# Mutating a nanobody against a DUF86 domain-containing protein

The target is a DUF86 domain-containing protein from unclassified Planctomycetota: MVNQEIITRLFSLLNQYLSELKAEQQITWDDFSKGVKFKRYIERTLQMAIEVCFDAGNHIISDEGWPEAKTNREIFVRLSEKRVISASLLEDLLQMSSFRNRVVHDYADINPEVVFGILRNHLKDFESYISEILKWIESQN

Starting nanobody, numbered sequentially along its chain: QVQLQESGGGLVQAGGSLRLSCAASGSISRFIFMTWYRQAPGKQREWVATMIKLVPPTYASSVEGRFTLSRDNAKNTVYLQMNSLKPEDTAVYYCNLRNGDDDYWGQGTQVTVSS

The two are predicted to dock like this:
């Protein structure tokens, strides 16, 4: 029952954000840490990528008729409970949800080492999300 | 396991074209991500282009409009068409296919663009 056209459009948008982040992956810590503008660009782009992940998860939950997730965190929990995503990916996505909440609320400066670490080492988590969902959609045939 | 072999590299004058091929030893239809990277001597590997299954390809800004990523499932091959080549495109080009945590790399093919 998943609307594959909607999921594909969301993943096209997510891939656009991932491409923007991948273009910046080679930055050194020294260059990353020098300027607020670049840090904010990466933070915002990560936030938007995570929000697309929420949107895609919500569409799946709704189209499958599963109980509504009451928080963004619950979106990923529900997908894992239904075996749409693996337990190991769930752990990574819950950390991404926490990161997004810190970016959105703006009350504390985000540790730039965390942002840099996500840029350098955790873009693959978004790729795993796309891969696991598309594999799950194929298995529903 | 799937093995990947890149080919089609070589020496070409600036402004010329090459088509790189990434031939897989098995079916590529199950792979979600098909990516090209490149690495110039003394530099870190950099992302060039990605195709996601069912999603249009994306490109690094340095190659957009000049490079085209495509696939042929019947031949189990991913292609990178490179037009309007510049000396800065000189690198070893690597093909990467991913399906979840499965991550396969080729050995690379050298592209050299002379001025």
């Amino acid at each position: 029952m998943v609307n594959q056209e909607i999921i594909t459009r969301l993943f096209s948008l997510l891939n656009q954000y991932l491409s923007e982040l991948k273009a910046e992956q080679q930055i050194t810590w020294d260059d990353f840490s020098k300027g607020v503008k670049f840090k904010r660009y990466i933070e915002r782009t990560l936030q938007m990528a995570i929000e697309v992940c929420f949107d895609a998860g919500n569409h799946i939950i709704s189209d499958e008729g599963w109980p509504e997730a009451k928080t963004n965190r619950e979106i990923f929990v529900r997908l894992s409970e239904k075996r749409v995503i693996s337990a190991s990916l769930l752990e990574d996505l819950l950390q991404m949800s926490s990161f997004r909440n810190r970016v959105v609320h703006d009350y504390a400066d985000i540790n730039p080492e965390v942002v840099f670490g996500i840029l350098r080492n955790h873009l693959k988590d978004f790729e795993s999300y796309i891969s696991e969902i598309l594999k799950w959609i194929e298995s529903q045939n | 396991q799937v093995q990947l072999q890149e080919s089609g590299g070589g020496l070409v004058q600036a402004g010329g074209s090459l088509r790189l091929s990434c031939a897989a030893s098995g079916s590529i239809s199950r792979f979600i991500f098909m990516t090209w990277y490149r690495q110039a001597p003394g530099k870190q590997r950099e992302w060039v282009a990605t195709m996601i299954k069912l999603v249009p390809p994306t490109y690094a800004s340095s190659v957009e409009g000049r490079f085209t990523l495509s696939r042929d499932n019947a031949k189990n091959t991913v292609y990178l068409q490179m037009n309007s080549l510049k000396p800065e495109d000189t690198a070893v080009y690597y093909c990467n296919l991913r399906n979840g945590d499965d991550d396969y790399w080729g050995q690379g093919t050298q592209v050299t663009v002379s001025s």

All structures and outcomes here come from comparing computed predictions, and none is measured.

## 1. T58S

The first mutant, T58S in the binder's CDR2, ranks worse than the starting design. Threonine lies against target N15 and S19 and hydrogen-bonds to both, whereas serine keeps only the bond to N15. The threonine methyl group probably helps seat the side chain on this helix in the starting pose. The starting design remains the running best.

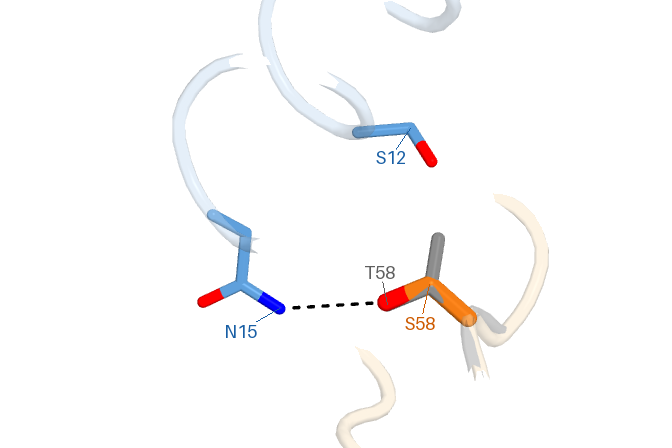
T58S near target S12 and N15, with the old binder laid onto the new pose, the old side chain gray, the new one orange and target residues blue. The close-ups each come from a single predicted structure, whose polar contacts are dashed; the description keeps to bonds found in a majority of the models.

## 2. K53Y and R98D

Pairing K53Y in CDR2 with R98D in CDR3 gives a mutant that ranks far worse. Binder K53 and R98 start with salt bridges to target E138 and E127, respectively, and the mutant cannot be placed reliably on the target. Removing both positive charges and putting an acid near E127 plausibly spoils the charge match, though neither mutation can be blamed alone. Both are dropped.

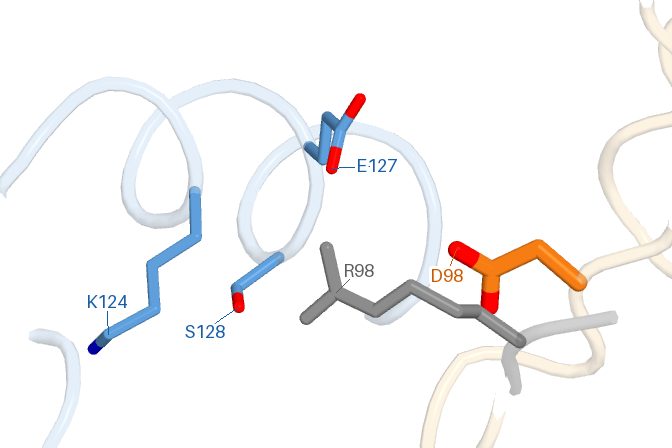
R98D with target K124, E127 and S128.

## 3. K53V

On its own, K53V ranks worse than the starting design and is not kept. The lysine's salt bridge to target E138 gives way to a glancing contact between valine and target L134. Valine is short and uncharged, so the likely cost is that E138 loses its partner and nothing else in the binder takes over.

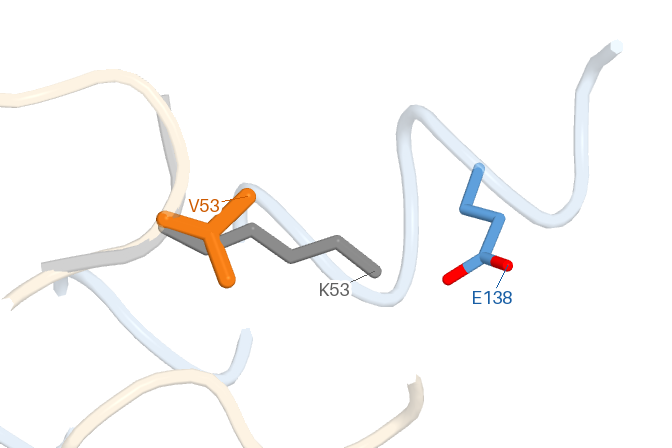
K53V with target E138.

## 4. L54T

The neighbouring CDR2 mutation, L54T, also ranks worse. Leucine only grazes target Q4 and T8, and threonine similarly grazes target T8 and L134. Such faint contacts do not explain the decline. The binder keeps L54.

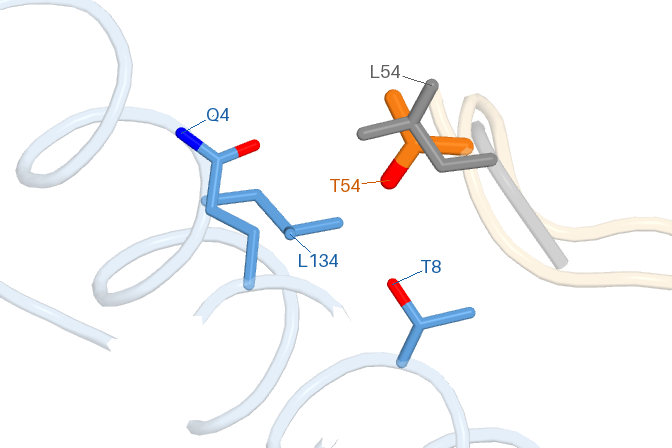
L54T with target Q4, T8 and L134.

## 5. I32Y and F33Q

With I32Y and F33Q together in CDR1, the mutant ranks about the same as the starting design. Y32 preserves the isoleucine's packing against target S131, L134 and K135 and adds a hydrogen bond to E138. Q33 stays against target E127 and hydrogen-bonds to it, but gives up the phenylalanine's contact with I130. Elsewhere, binder T58 loses its bond to target S19. Gains and losses may cancel, and the running best is unchanged.

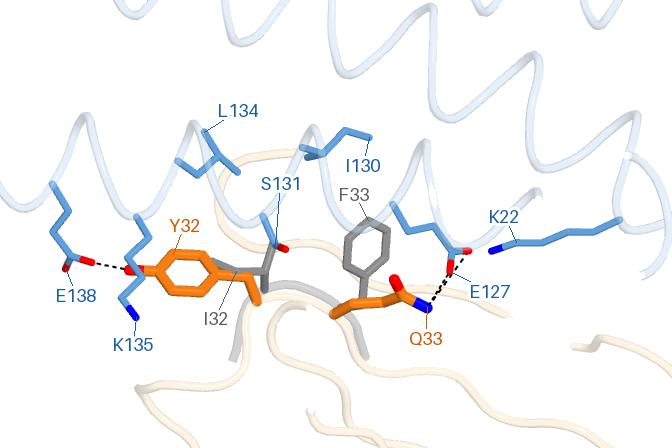
I32Y and F33Q with target K22, E127, I130, S131, L134, K135 and E138.

## 6. D101R

Reversing a CDR3 charge with D101R makes the design rank better. The aspartate has no stable contact with the target, while arginine forms a salt bridge with target D92. Binder R98 also gains a hydrogen bond to target S128. A long, positive side chain appears to suit this acidic spot, which a short, negative one cannot use. This mutant becomes the running best.

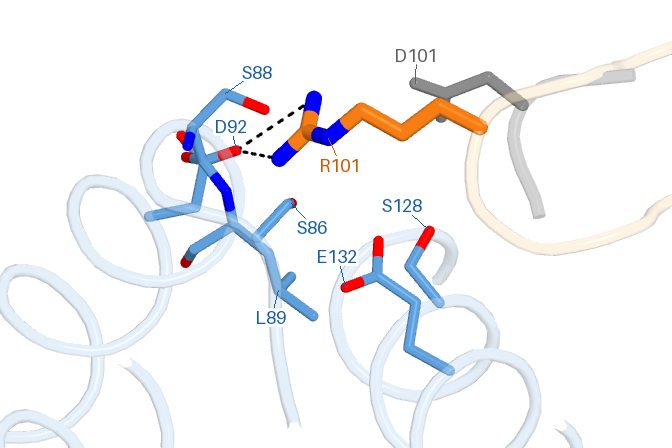
D101R with target S86, S88, L89, D92, S128 and E132.

## 7. R101K

R101K ranks about level with the running best. Lysine makes the salt bridge to target D92 just as arginine does. This suggests that the position needs a positive charge on a long side chain, and that the shape of the charged group matters little. R101 is carried forward.

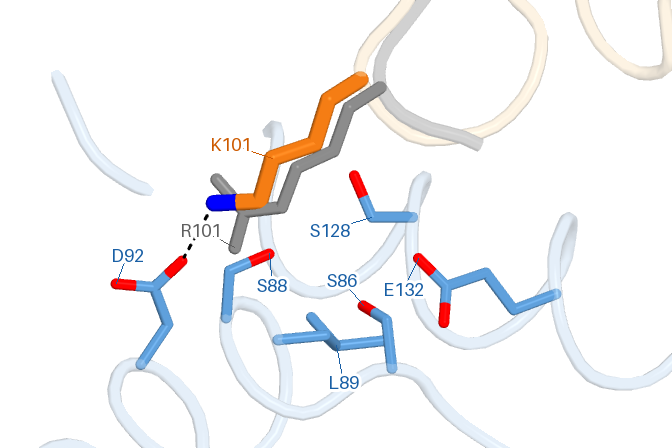
R101K with target S86, S88, L89, D92, S128 and E132.

## 8. P56K and G100Y

The mutant combining P56K in CDR2 and G100Y in CDR3 ranks far worse and is discarded. Beforehand, P56 brushes target S12 and N15, and G100 brushes target S128, S131 and E132. Afterwards the prediction settles on no trustworthy arrangement, so there are no new contacts to read. Proline restrains a backbone and glycine permits tight turns in little space, so either replacement could distort its loop.

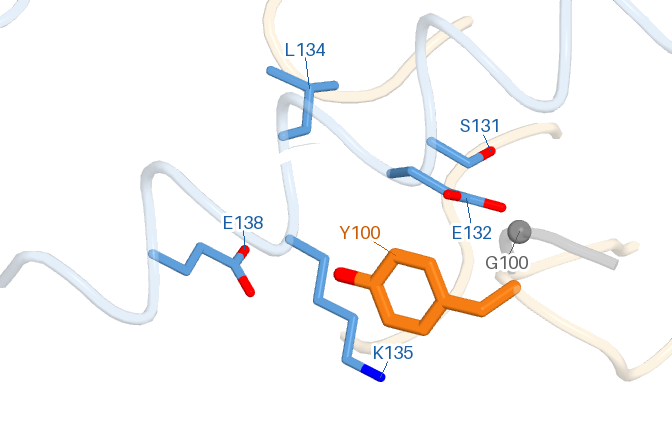
G100Y with target S131, E132, L134, K135 and E138.

## 9. F33V

F33V, in CDR1, ranks far better and becomes the running best, with D101R retained. Phenylalanine rests against target E127, I130 and S131, whereas valine here keeps only E127. Other binder residues adjust: P56 gains a backbone hydrogen bond to target N15, R98 settles against target E127, and T58 trades its hydrogen bonds to target N15 and S19 for packing against N15. Since position 33 itself loses contact, a reasonable inference is that removing the bulky ring lets the surrounding loops fit the helices better.

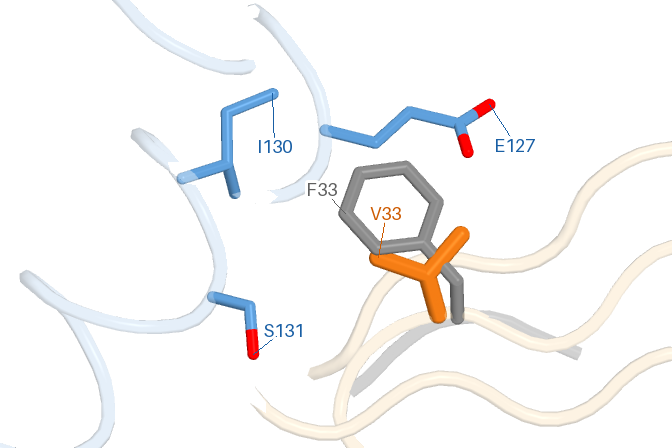
F33V with target E127, I130 and S131.

## 10. I32L and I52Y

Adding I32L in CDR1 and I52Y in CDR2 produces a mutant that ranks far worse. L32 keeps the contacts with target S131 and L134 and adds K135. Y52 stays against target N15 and I130 and adds a hydrogen bond to N15. These apparent gains do not account for the result. Tyrosine may be too bulky for the space between the helices, but its effect cannot be separated from that of I32L. Neither is kept.

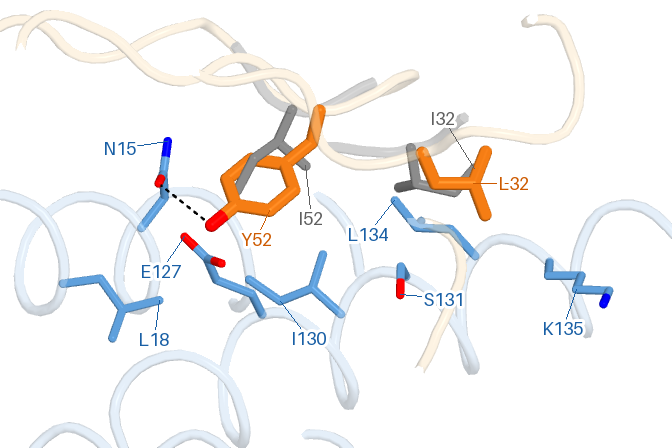
I52Y and I32L with target N15, L18, E127, I130, S131, L134 and K135.

## 11. I32Y and K53Y

Together, I32Y and K53Y rank better than the running best. Y32 extends the isoleucine's packing from target S131 and L134 to K135 and hydrogen-bonds to E138. Y53 gives up the lysine's salt bridge and only skims target L134 and E138, but binder R30 now forms a salt bridge with E138. Binder R98 also comes to rest against target S128.

Unlike K53V, this mutant supplies E138 with new partners, which may be why the lysine can go. The credit belongs to the pair, and both join F33V and D101R in the running best.

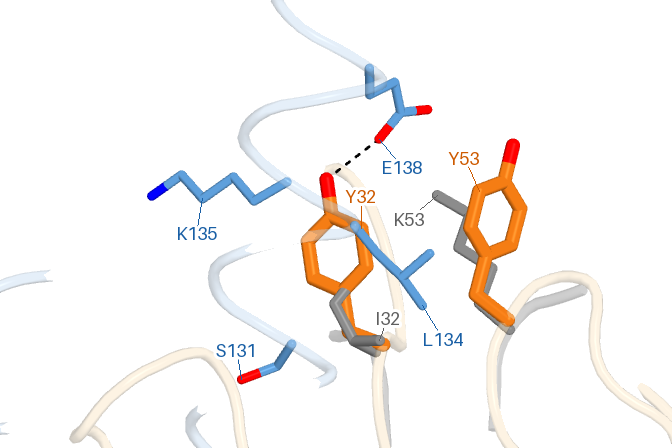
I32Y and K53Y with target S131, L134, K135 and E138.

## 12. T58S

Made on the current running best, T58S ranks about the same. Serine keeps the hydrogen bond to target N15 and loses the threonine's packing against N15 and S19. The same mutation is costly in the starting design, perhaps because there it also removes a hydrogen bond to S19, which is already absent here. T58 stays.

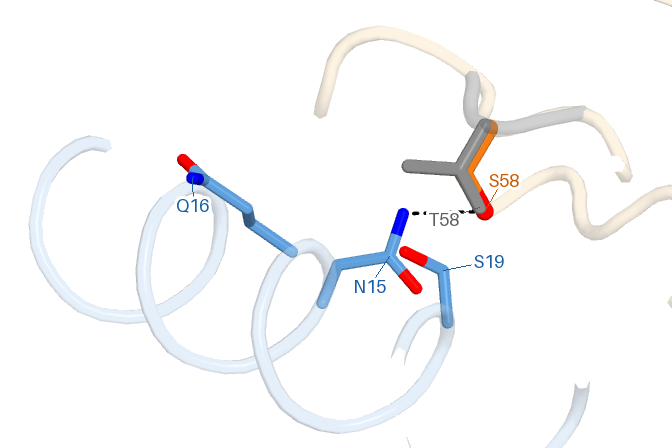
T58S with target N15, Q16 and S19.

## 13. Y53H

Y53H leaves the ranking essentially unchanged. Tyrosine makes only light contact with target L134 and E138, and the smaller histidine ring only with L134. With E138 engaged by binder R30 and Y32, position 53 seems to contribute little directly. The running best keeps Y53.

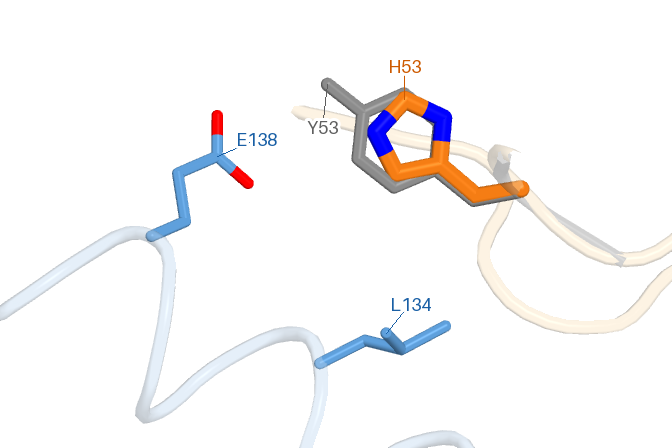
Y53H with target L134 and E138.

## 14. T58A

The T58A mutant ranks on a par with the running best. Alanine has no hydroxyl to bond with target N15 and sits only loosely against N15 and S19, while binder V55 gains a contact with target T8. The hydrogen bond from position 58 looks dispensable in this background, although the new packing may offset its loss. The mutation is not carried forward.

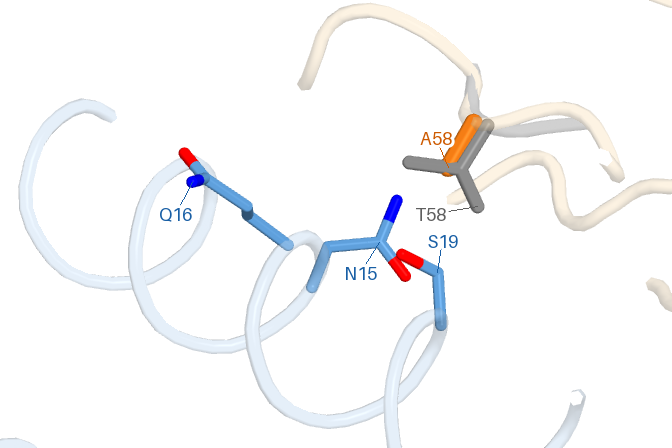
T58A with target N15, Q16 and S19.

## 15. L54K

There is no real change in rank with L54K. Leucine lies against target T8, and lysine only just reaches target Q4 and T8. Lysine's long aliphatic stem might replace leucine better than the short, branched threonine does, but those mutants have different backgrounds and the contacts do not settle the matter. L54 is retained.

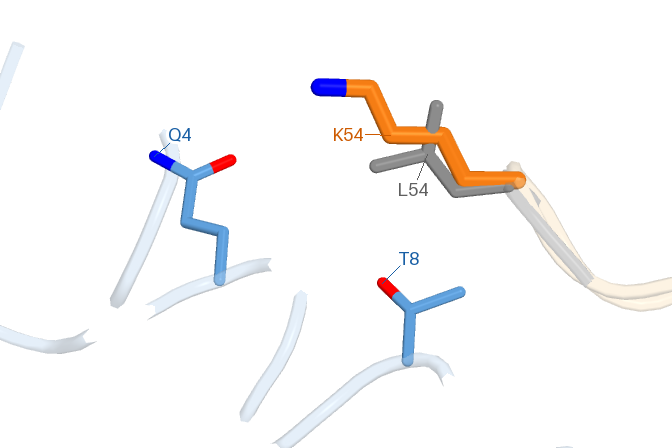
L54K with target Q4 and T8.

## 16. Y32G and Y53I

Replacing both tyrosines, through Y32G and Y53I, gives a mutant that ranks about the same. G32 loses the packing against target L134 and K135 and the hydrogen bond to E138, retaining a faint contact with S131. I53, like the tyrosine before it, merely skims target L134. Binder R98 also loses its salt bridge to target E127 and its packing against S128.

Binder F31, however, now lies against target L134 and K135 and makes a backbone hydrogen bond to S131. This neighbouring ring probably compensates by covering the surface that Y32 vacates. The running best keeps both tyrosines.

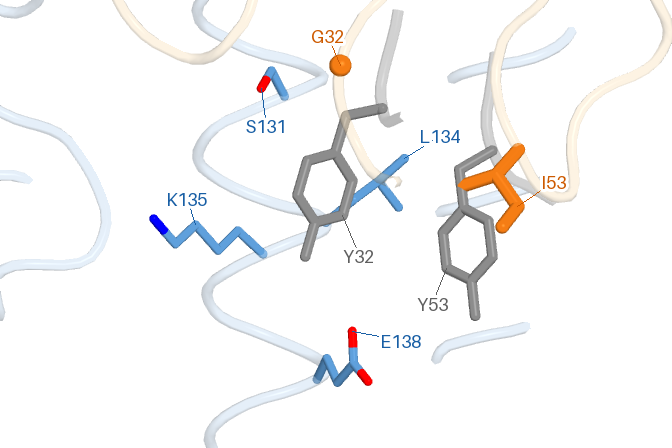
Y32G and Y53I with target S131, L134, K135 and E138.

## 17. R98K

R98K, in CDR3, ranks neither better nor worse to any clear degree. Arginine stretches along target K124, E127 and S128 and forms a salt bridge with E127, whereas lysine only rests against E127. The salt bridge therefore seems unnecessary in this background, though a positive charge near the glutamate may still help. R98 remains.

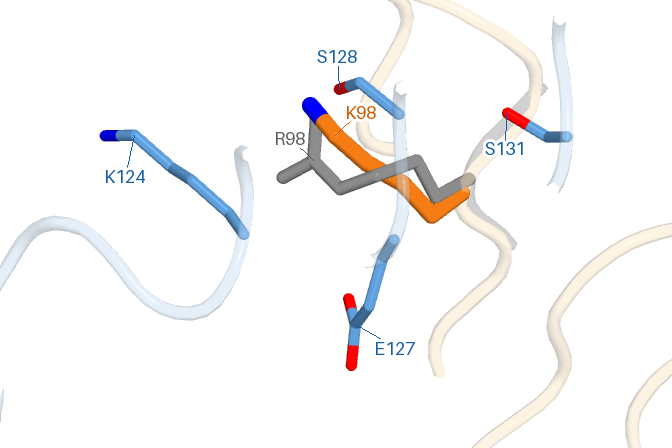
R98K with target K124, E127, S128 and S131.

## 18. P57D

With P57D in CDR2, the design ranks much as before. Proline has a marginal contact with target N15, and aspartate has no consistent contact at all. Elsewhere, binder R30 gains packing against target E138. Position 57 seems peripheral enough to tolerate a charge, and the running best keeps its proline.

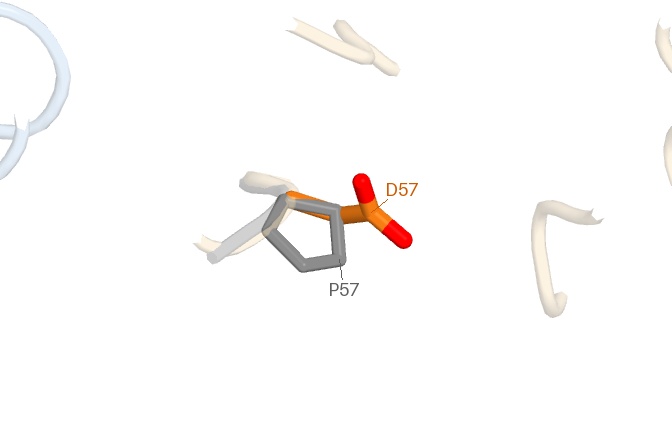
P57D, with no target residue close enough to be drawn.

## The final design

The overall best is mutant 11, which carries I32Y, F33V, K53Y and D101R. It ranks far better than the starting design, and its interface is predicted with confidence.

Final sequence: QVQLQESGGGLVQAGGSLRLSCAASGSISRFYVMTWYRQAPGKQREWVATMIYLVPPTYASSVEGRFTLSRDNAKNTVYLQMNSLKPEDTAVYYCNLRNGRDDYWGQGTQVTVSS

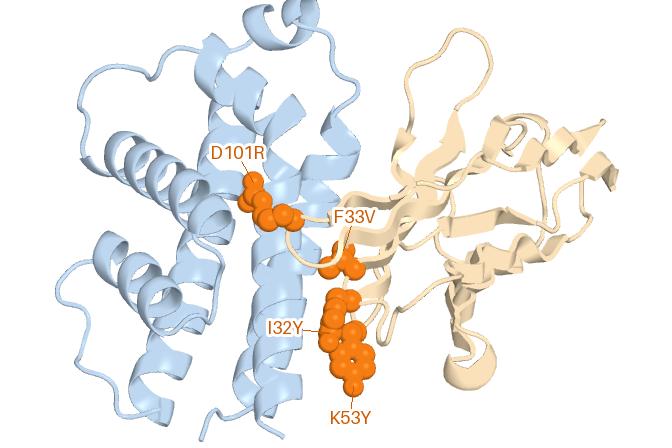
The whole final complex, with the target pale blue, the binder pale orange and the side chains that differ from the start as orange spheres.

## What this target wants from a binder

The predictions most clearly favor a compact hydrophobic side chain at binder position 33, where valine meets target E127 and I130 in the final design, and a long positive one at 101, where either arginine or lysine pairs with target D92.

They also favor giving target E138 a partner, whether binder K53 or the combination of R30 and Y32. The adjoining target surface of S131, L134 and K135 appears to suit a hydrophobic or aromatic cover, supplied by binder position 32 or by F31. Near target E127, either arginine or lysine serves at binder position 98.

In CDR2, I52 lies against target N15 and I130, L54 and V55 cover target T8, F11 and S12, and P56 makes a backbone bond to target N15. In CDR3, G100 makes backbone bonds to target S128 and S131. Binder residues 44 to 47 and T50 extend the interface over target S19, K22 and Q26. Of all these, only L54 is mutated alone, so the needs of the others remain uncertain. In the final background, the substitutions tried at binder positions 53, 54, 57 and 58 make little difference.

The predictions disfavor leaving target E138 unpartnered and, in the starting background, the mutations L54T and T58S. The largest setbacks accompany an acid at binder position 98, a large ring at 52, or the replacement of P56 and G100, each seen only in a double mutant. Overall, the predictions favor matched charges and side chains that fit the available space, and added contacts alone do not ensure a better rank.